The surface this binder covered was mostly helical, a patch of aromatic and aliphatic side chains bordered by charged and polar ones. It belonged to a DUF2470 domain-containing protein from an unclassified Salinibacterium.

The target sequence: MTSTPTTAPRATPTMRPMSSARGSMKKVCQGPPTLLGRTARSRATIVVMSIFSDDVVQAITSYMNSSQPDTTLLIAQVHGNSPTAESAIMATFDEHRAVFTVTTPDGVDDVEVPWSRPLKFRDEVRAELFRLFETAVTGE

The starting minibinder, 65 residues long: MKKIKLSRRERRLIEIFRAGMEAGFDAILDVVDGGLPELIEEVIRELNAEMKEMREEFKKEEEQQ

Predicted complex (target, then binder):
């Protein structure tokens, strides 16, 4: 009854290597260059999801990136499962996780590291960063 | 990759970094609470200088051996 199957579609999904996100990811391809302070906030979404003000987030991430870059890298390597990372920055955080942007020999990527519990106070961010650092150093 | 335990020297350096992080968070957040976030970079520069001095003093202490 069925005589011949239709010629199989041999179109491999054509994926643009880098800009495939353009059509569907108006949001963020890689993040860093575009996010860098011009379009930093999709305020409607970010504000709803975070209890920390933008000023607090920027102050803490700036401190970690400028004064504690080795600690930041180690946390991202161990807890972000990026052992080949050569550098990292703490890109942002909210009450559930921190986001690090790592640079590896293969390129730049974002990794998330959850806190041990949802946070309520900014002092807990400091405590969680200490916990992550200590466990990364000791292997515990 | 299991790492062996840290030496006593490494643990002391970590304690120095920990103290700097605690002071650094307080100093940075005081700037935000004071409504002067443009001063954060200056405060960070001062904290970095203090951290560098502490590390150098620790190294000198070890060498007086």
């Amino acid at each position: 009854m069925t005589s011949t199957p239709t010629t199989a579609p041999r179109a491999t999904p054509t994926m643009r290597p880098m800009s495939s996100a353009r059509g569907s990811m108006k949001k963020v391809c890689q993040g860093p260059p575009t996010l860098l302070g011009r379009t930093a906030r999709s305020r409607a979404t970010i504000v709803v999801m975070s209890i920390f003000s933008d000023d607090v987030v920027q102050a803490i991430t700036s401190y970690m990136n400028s004064s504690q870059p080795d600690t930041t890298l180690l946390i991202a390597q161990v807890h972000g499962n990026s052992p080949t990372a050569e550098s990292a920055i703490m890109a942002t955080f909210d009450e559930h996780r921190a986001v690090f942007t790592v640079t590896t020999p293969d390129g730049v990527d974002d990794v998330e590291v959850p806190w041990s519990r949802p946070l309520k106070f900014r002092d807990e961010v400091r405590a969680e960063l200490f916990r992550l650092f200590e466990t990364a150093v000791t292997g515990e | 990759m299991k790492k062996i335990k840290l030496s006593r020297r490494e643990r002391r350096l970590i304690e120095i970094f920990r103290a700097g992080m605690e002071a650094g968070f307080d100093a940075i957040l005081d700037v935000v609470d004071g409504g002067l976030p443009e001063l954060i970079e200056e405060v960070i520069r001062e904290l970095n200088a203090e951290m560098k001095e502490m590390r150098e003093e620790f190294k000198k202490e070890e060498e007086q051996q």

Nothing here was measured at the bench; both the structures and the effects on binding were computed. Each design was built from, and compared with, the best one so far, called the reference.

With E22R+D33A, the binder was predicted to hold the target less firmly. Its Glu22 had only grazed target Arg126, while Asp33 had formed a salt bridge with target Arg122. The variant could not be placed reliably, but removing acids and adding positive charge near these arginines plausibly spoiled the electrostatic match.

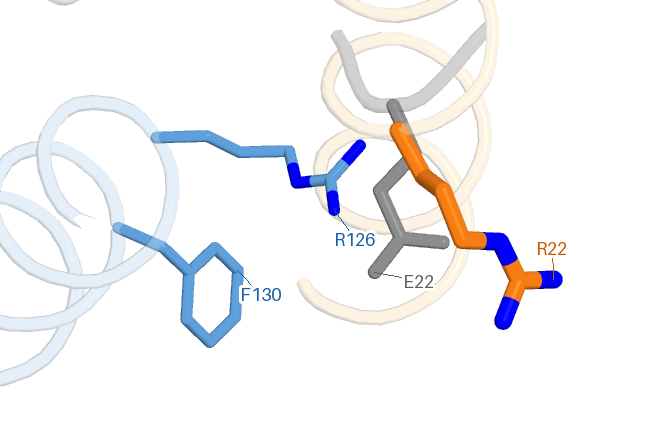
E22R beside target Arg126 and Phe130, with the old side chain gray, the new one orange and target residues blue. Here and below, any dashes link polar atoms that lie close in one sampled model; the description keeps to bonds found in a majority of the models.

F17L+F25H in the binder weakened predicted binding. Phe17 had merely brushed target Gln68, but Phe25 had nestled among target Ile60, Tyr63, Met64, Arg126 and Leu129. A polar histidine probably suited that greasy pocket poorly, though the pose was uncertain and either replacement could have contributed.

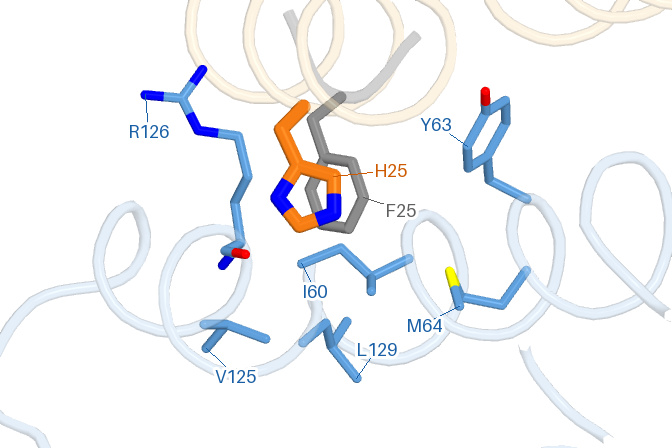
F25H among target Ile60, Tyr63, Met64 and Leu129.

D33S made the binder bind worse in the model. No dependable pose emerged, but serine is short and uncharged, so losing the salt bridge to target Arg122 was the likely cost.

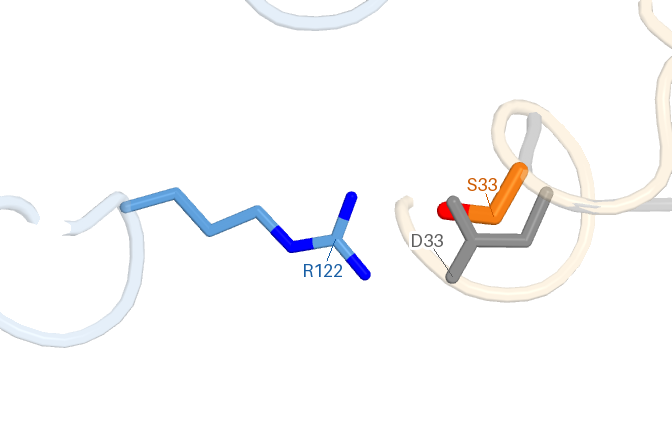
D33S near target Arg122, overlaid on the earlier pose.

Against the reference, L29V+L47V kept predicted affinity near baseline. Binder Val29 still reached target Ile60 and Arg122 but missed Val56, Val47 only skimmed target Tyr63, and Phe25 lost target Leu129. The interface apparently tolerated some thinning of its packing.

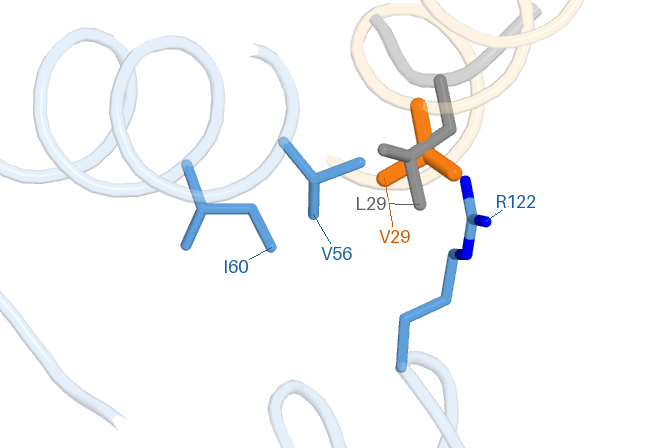
L29V with target Val56, Ile60 and Arg122.

The D26Q variant was predicted to bind about as tightly as the reference. A salt bridge to target Arg126 dwindled to a faint touch, and binder Ile44 left target Ser66. This charge pair seemed more dispensable than the one Asp33 made.

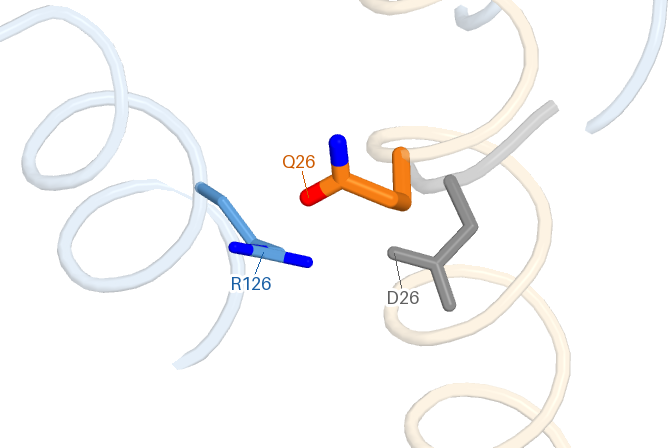
D26Q beside target Arg126.

The binder with M21F+L29Y roughly matched the reference in the prediction. Met21 had rested on target Met64, Leu129 and Phe130, and Leu29 on target Val56, Ile60 and Arg122. Without a trustworthy pose, how the larger rings fitted remained unclear.

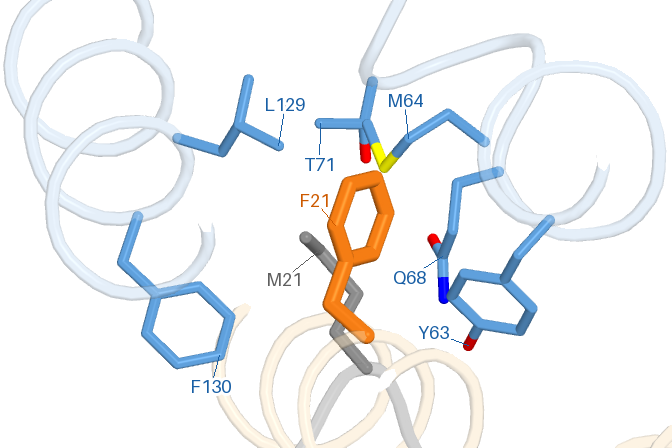
M21F near target Met64, Leu129 and Phe130, overlaid on the earlier pose.

With R11Q, the modelled binder held the target about as firmly. Neither side chain at this first-helix position made lasting contact with the target.

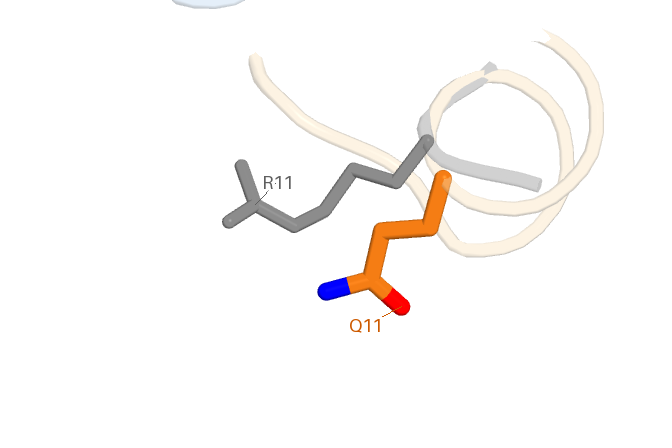
R11Q, with no target residue close enough to draw.

F17W left predicted binding essentially as it was. The tryptophan hydrogen-bonded to target Gln68 and Thr71 and lay against Phe130 and Phe133. The pose shifted, bringing binder Pro37 onto target Asp55, yet the added contacts brought no clear gain.

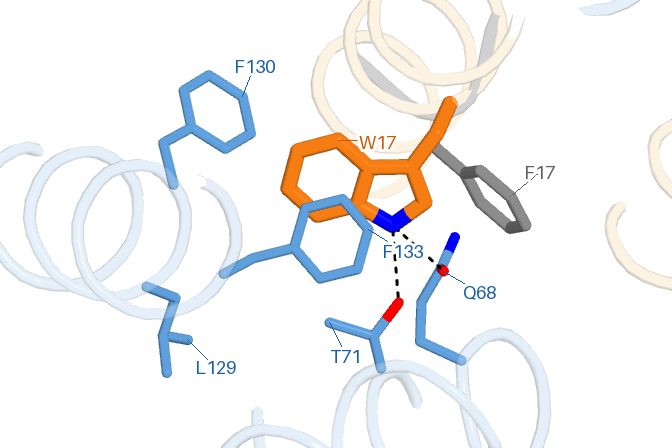
F17W with target Gln68, Thr71, Phe130 and Phe133.

F25Q made the binder bind worse in the calculation and left its placement unresolved. Glutamine offers a polar amide in place of a broad nonpolar face, which suggested that the pocket around target Ile60, Tyr63 and Met64 needed the ring.

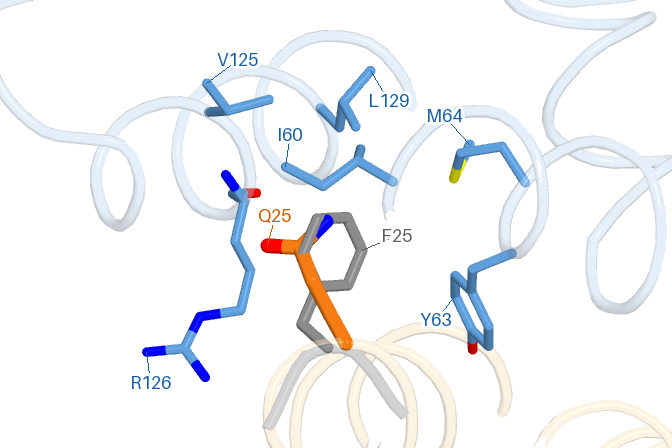
F25Q among target Ile60, Tyr63, Met64 and Arg126.

With the starting sequence still the baseline, I4K+I40L raised predicted affinity. In a binder loop, Lys4 made a backbone-to-backbone hydrogen bond with target Thr138, where isoleucine had made no stable contact. On the second helix, Leu40 sat against target Ala59 as its predecessor had. Binder Glu22 and Arg55 gained hydrogen bonds to target Arg126 and Gln68, respectively. Neither replacement could be credited alone, and both entered the new reference.

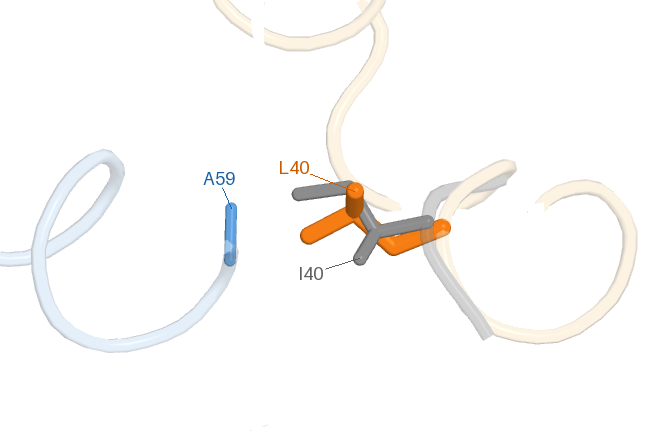
I40L against target Ala59.

The F17Y variant was predicted to bind far more tightly than that reference, in which Phe17 had settled against target Gln68, Thr71, Phe130 and Phe133. Tyrosine stayed on Phe133 and hydrogen-bonded to target Asp70. As the pose shifted, binder Arg55 formed a salt bridge with Asp70 too, while binder Asp26 lost its bridge to target Arg126. The added hydroxyl probably helped anchor this polar edge while the ring preserved aromatic packing. F17Y was carried forward.

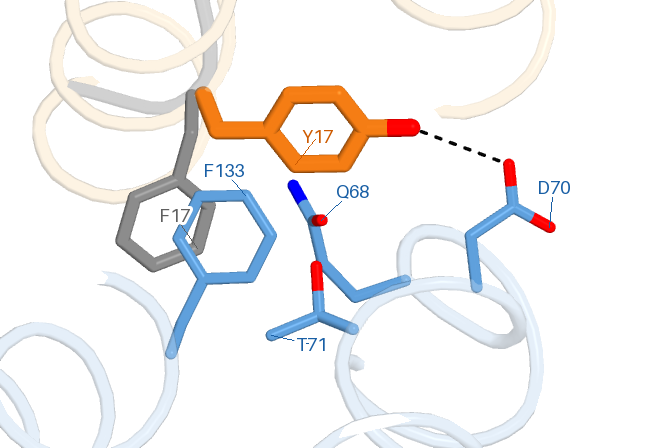
F17Y with target Gln68, Asp70, Thr71 and Phe133.

The binder with G35R fell far short of the reference in predicted binding and had no reliable pose. Gly35 had made no persistent target contact, so lost contacts were no explanation. It lay in the loop between the helices, where glycine may have allowed a tight turn; arginine might also have repelled target Arg122.

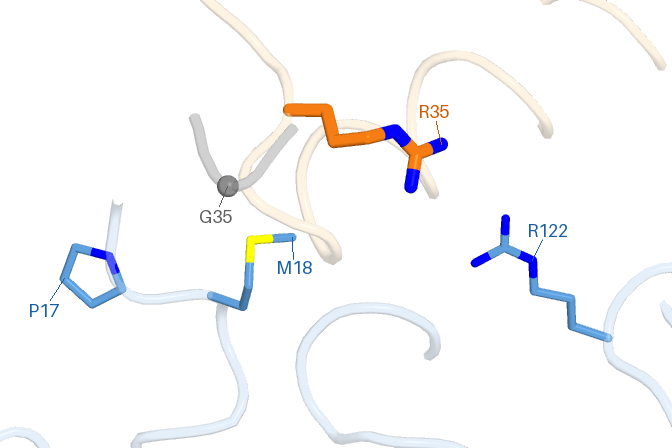
G35R near target Pro17, Met18 and Arg122, overlaid on the earlier pose.

With G24M+F25L, the binder was expected to hold the target far less firmly. Gly24 had just touched target Tyr63, and Phe25 had filled the adjoining pocket. Methionine may have crowded the tyrosine while leucine underfilled the pocket, but the placement was doubtful and the effects could not be separated.

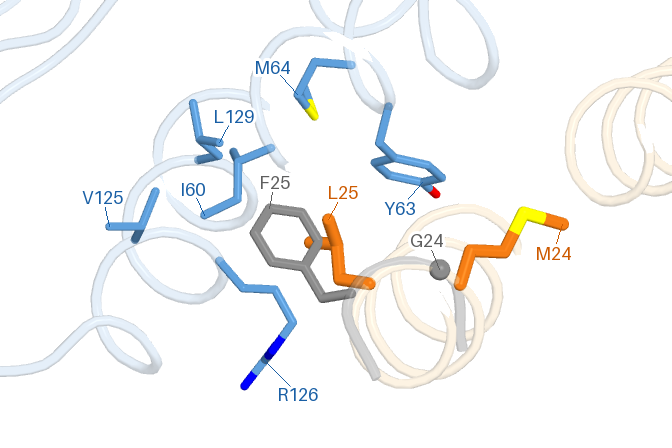
G24M+F25L near target Ile60, Tyr63 and Met64, overlaid on the earlier pose.

R55I, on the binder's second helix, weakened computed binding. Arginine had supplied the salt bridge to target Asp70 and a hydrogen bond to the backbone of target Ser67. Isoleucine made neither and the binder shifted, suggesting that a long, positive side chain helped secure this edge.

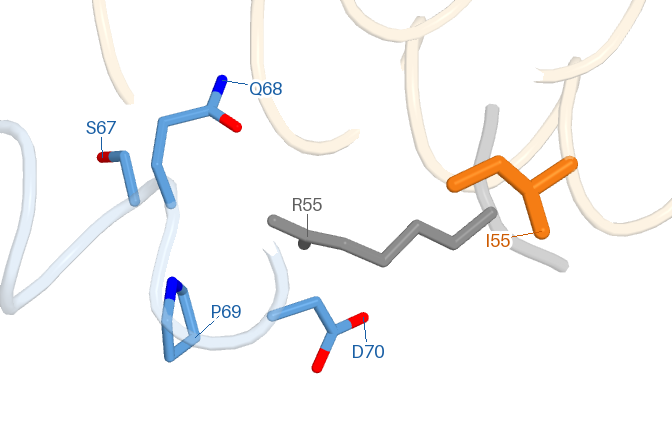
R55I beside target Ser67, Gln68, Pro69 and Asp70.

F25Y+L29R made predicted binding far worse, with no convincing pose. Phe25 had occupied the largely nonpolar pocket, and Leu29 had leaned on target Arg122. Burying a hydroxyl, bringing like charges together, or both could have been responsible.

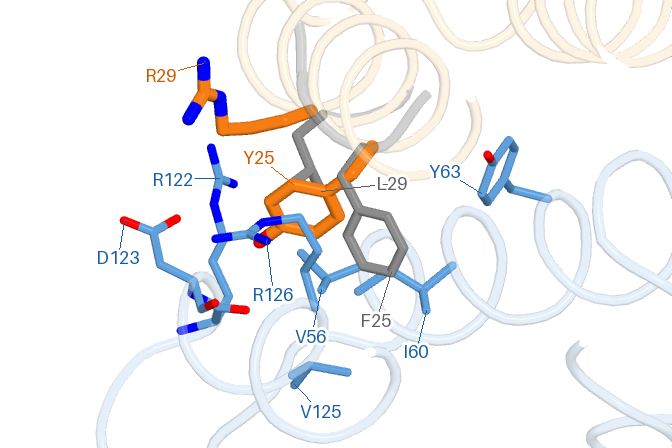
F25Y+L29R near target Ile60, Tyr63, Arg122 and Arg126, overlaid on the earlier pose.

Relative to the reference, P37M raised predicted affinity. Early in the binder's second helix, proline had not engaged the target consistently, whereas methionine lay against target Asp55 and Gln58. Binder Val32 also gained target Val56, though Asn48 lost its packing against target Ser66. The longer, flexible side chain seemed to extend the interface, and this design became the reference.

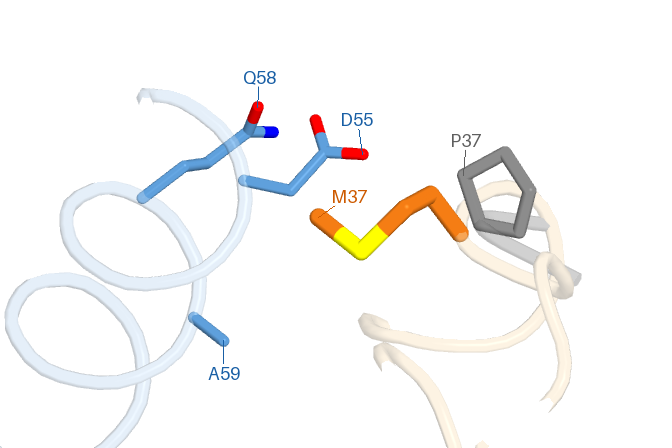
P37M with target Asp55, Gln58 and Ala59.

The M21F variant was predicted to bind far less tightly than the updated reference. The ring kept target Met64, Gln68 and Phe130, gained Tyr63 and Arg126, and lost Leu129. The binder moved: its Ile14 left target Glu134 and Val137, and its Gly20 lost a backbone hydrogen bond to target Tyr63. In this background, a rigid ring apparently fitted at its neighbors' expense.

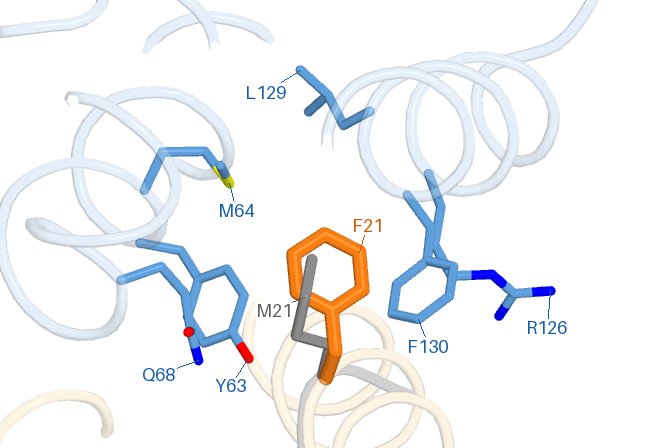
M21F among target Tyr63, Met64, Arg126, Leu129 and Phe130.

The binder with M21F+L29F underperformed the reference in the model. Phe21 kept methionine's partners and added target Arg126, while Phe29 reached target Ile60 as well as Arg122. The pose shifted, and binder Arg55 lost its hydrogen bond to target Ser67. The penalty was milder than for M21F alone, hinting that an aromatic at 29 partly compensated, as it may have in M21F+L29Y.

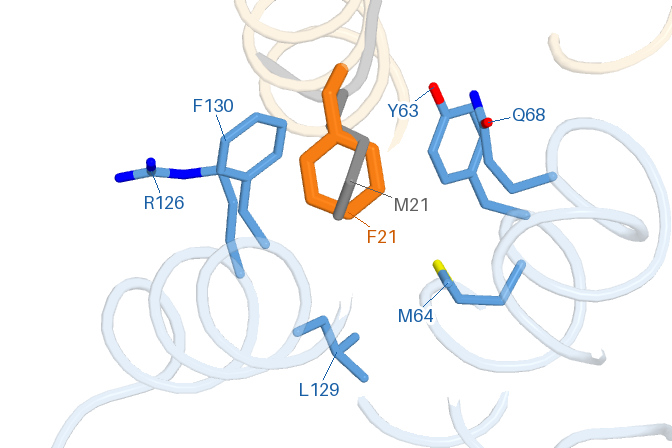
M21F with target Met64, Gln68, Arg126, Leu129 and Phe130.

With Y17N, the binder was predicted to hold the target less firmly. Asparagine still touched target Phe133, but hydrogen-bonded to target Gln68 and Thr71 instead of Asp70. Tryptophan had found those same partners without benefit, so reaching Asp70 appeared to be tyrosine's advantage.

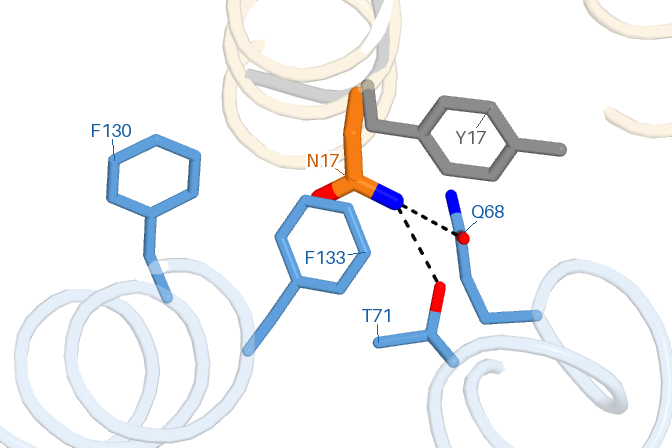
Y17N with target Gln68, Thr71, Phe130 and Phe133.

The best design overall carried I4K+F17Y+P37M+I40L. It was predicted to bind far better than the start, with a confidently modelled interface.

Its sequence: MKKKKLSRRERRLIEIYRAGMEAGFDAILDVVDGGLMELLEEVIRELNAEMKEMREEFKKEEEQQ

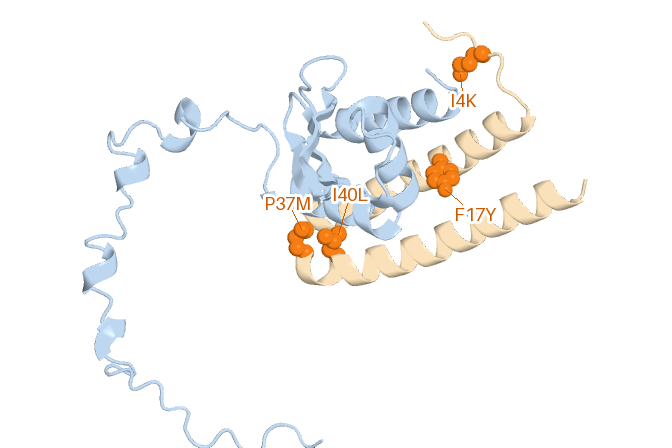
The final complex, with the target pale blue, the binder pale orange and the replaced side chains as orange spheres.

Against this target, the predictions favored a nonpolar center, with binder Phe25 in the pocket by target Ile60, Tyr63 and Met64, and flexible Met21 alongside. At one edge, they favored binder Tyr17 and Arg55 converging on target Asp70. At the other, they preferred an acid at binder position 33 facing target Arg122, and methionine at 37 reaching target Asp55 and Gln58. Binder Lys4 and Leu40 helped as a pair, while positions 11 and 26 accepted glutamine, and 29 and 47 valine. The predictions argued against polar side chains at 25, phenylalanine at 21 on its own, arginine in place of the loop's Gly35, and giving up the links to target Asp70 or Arg122.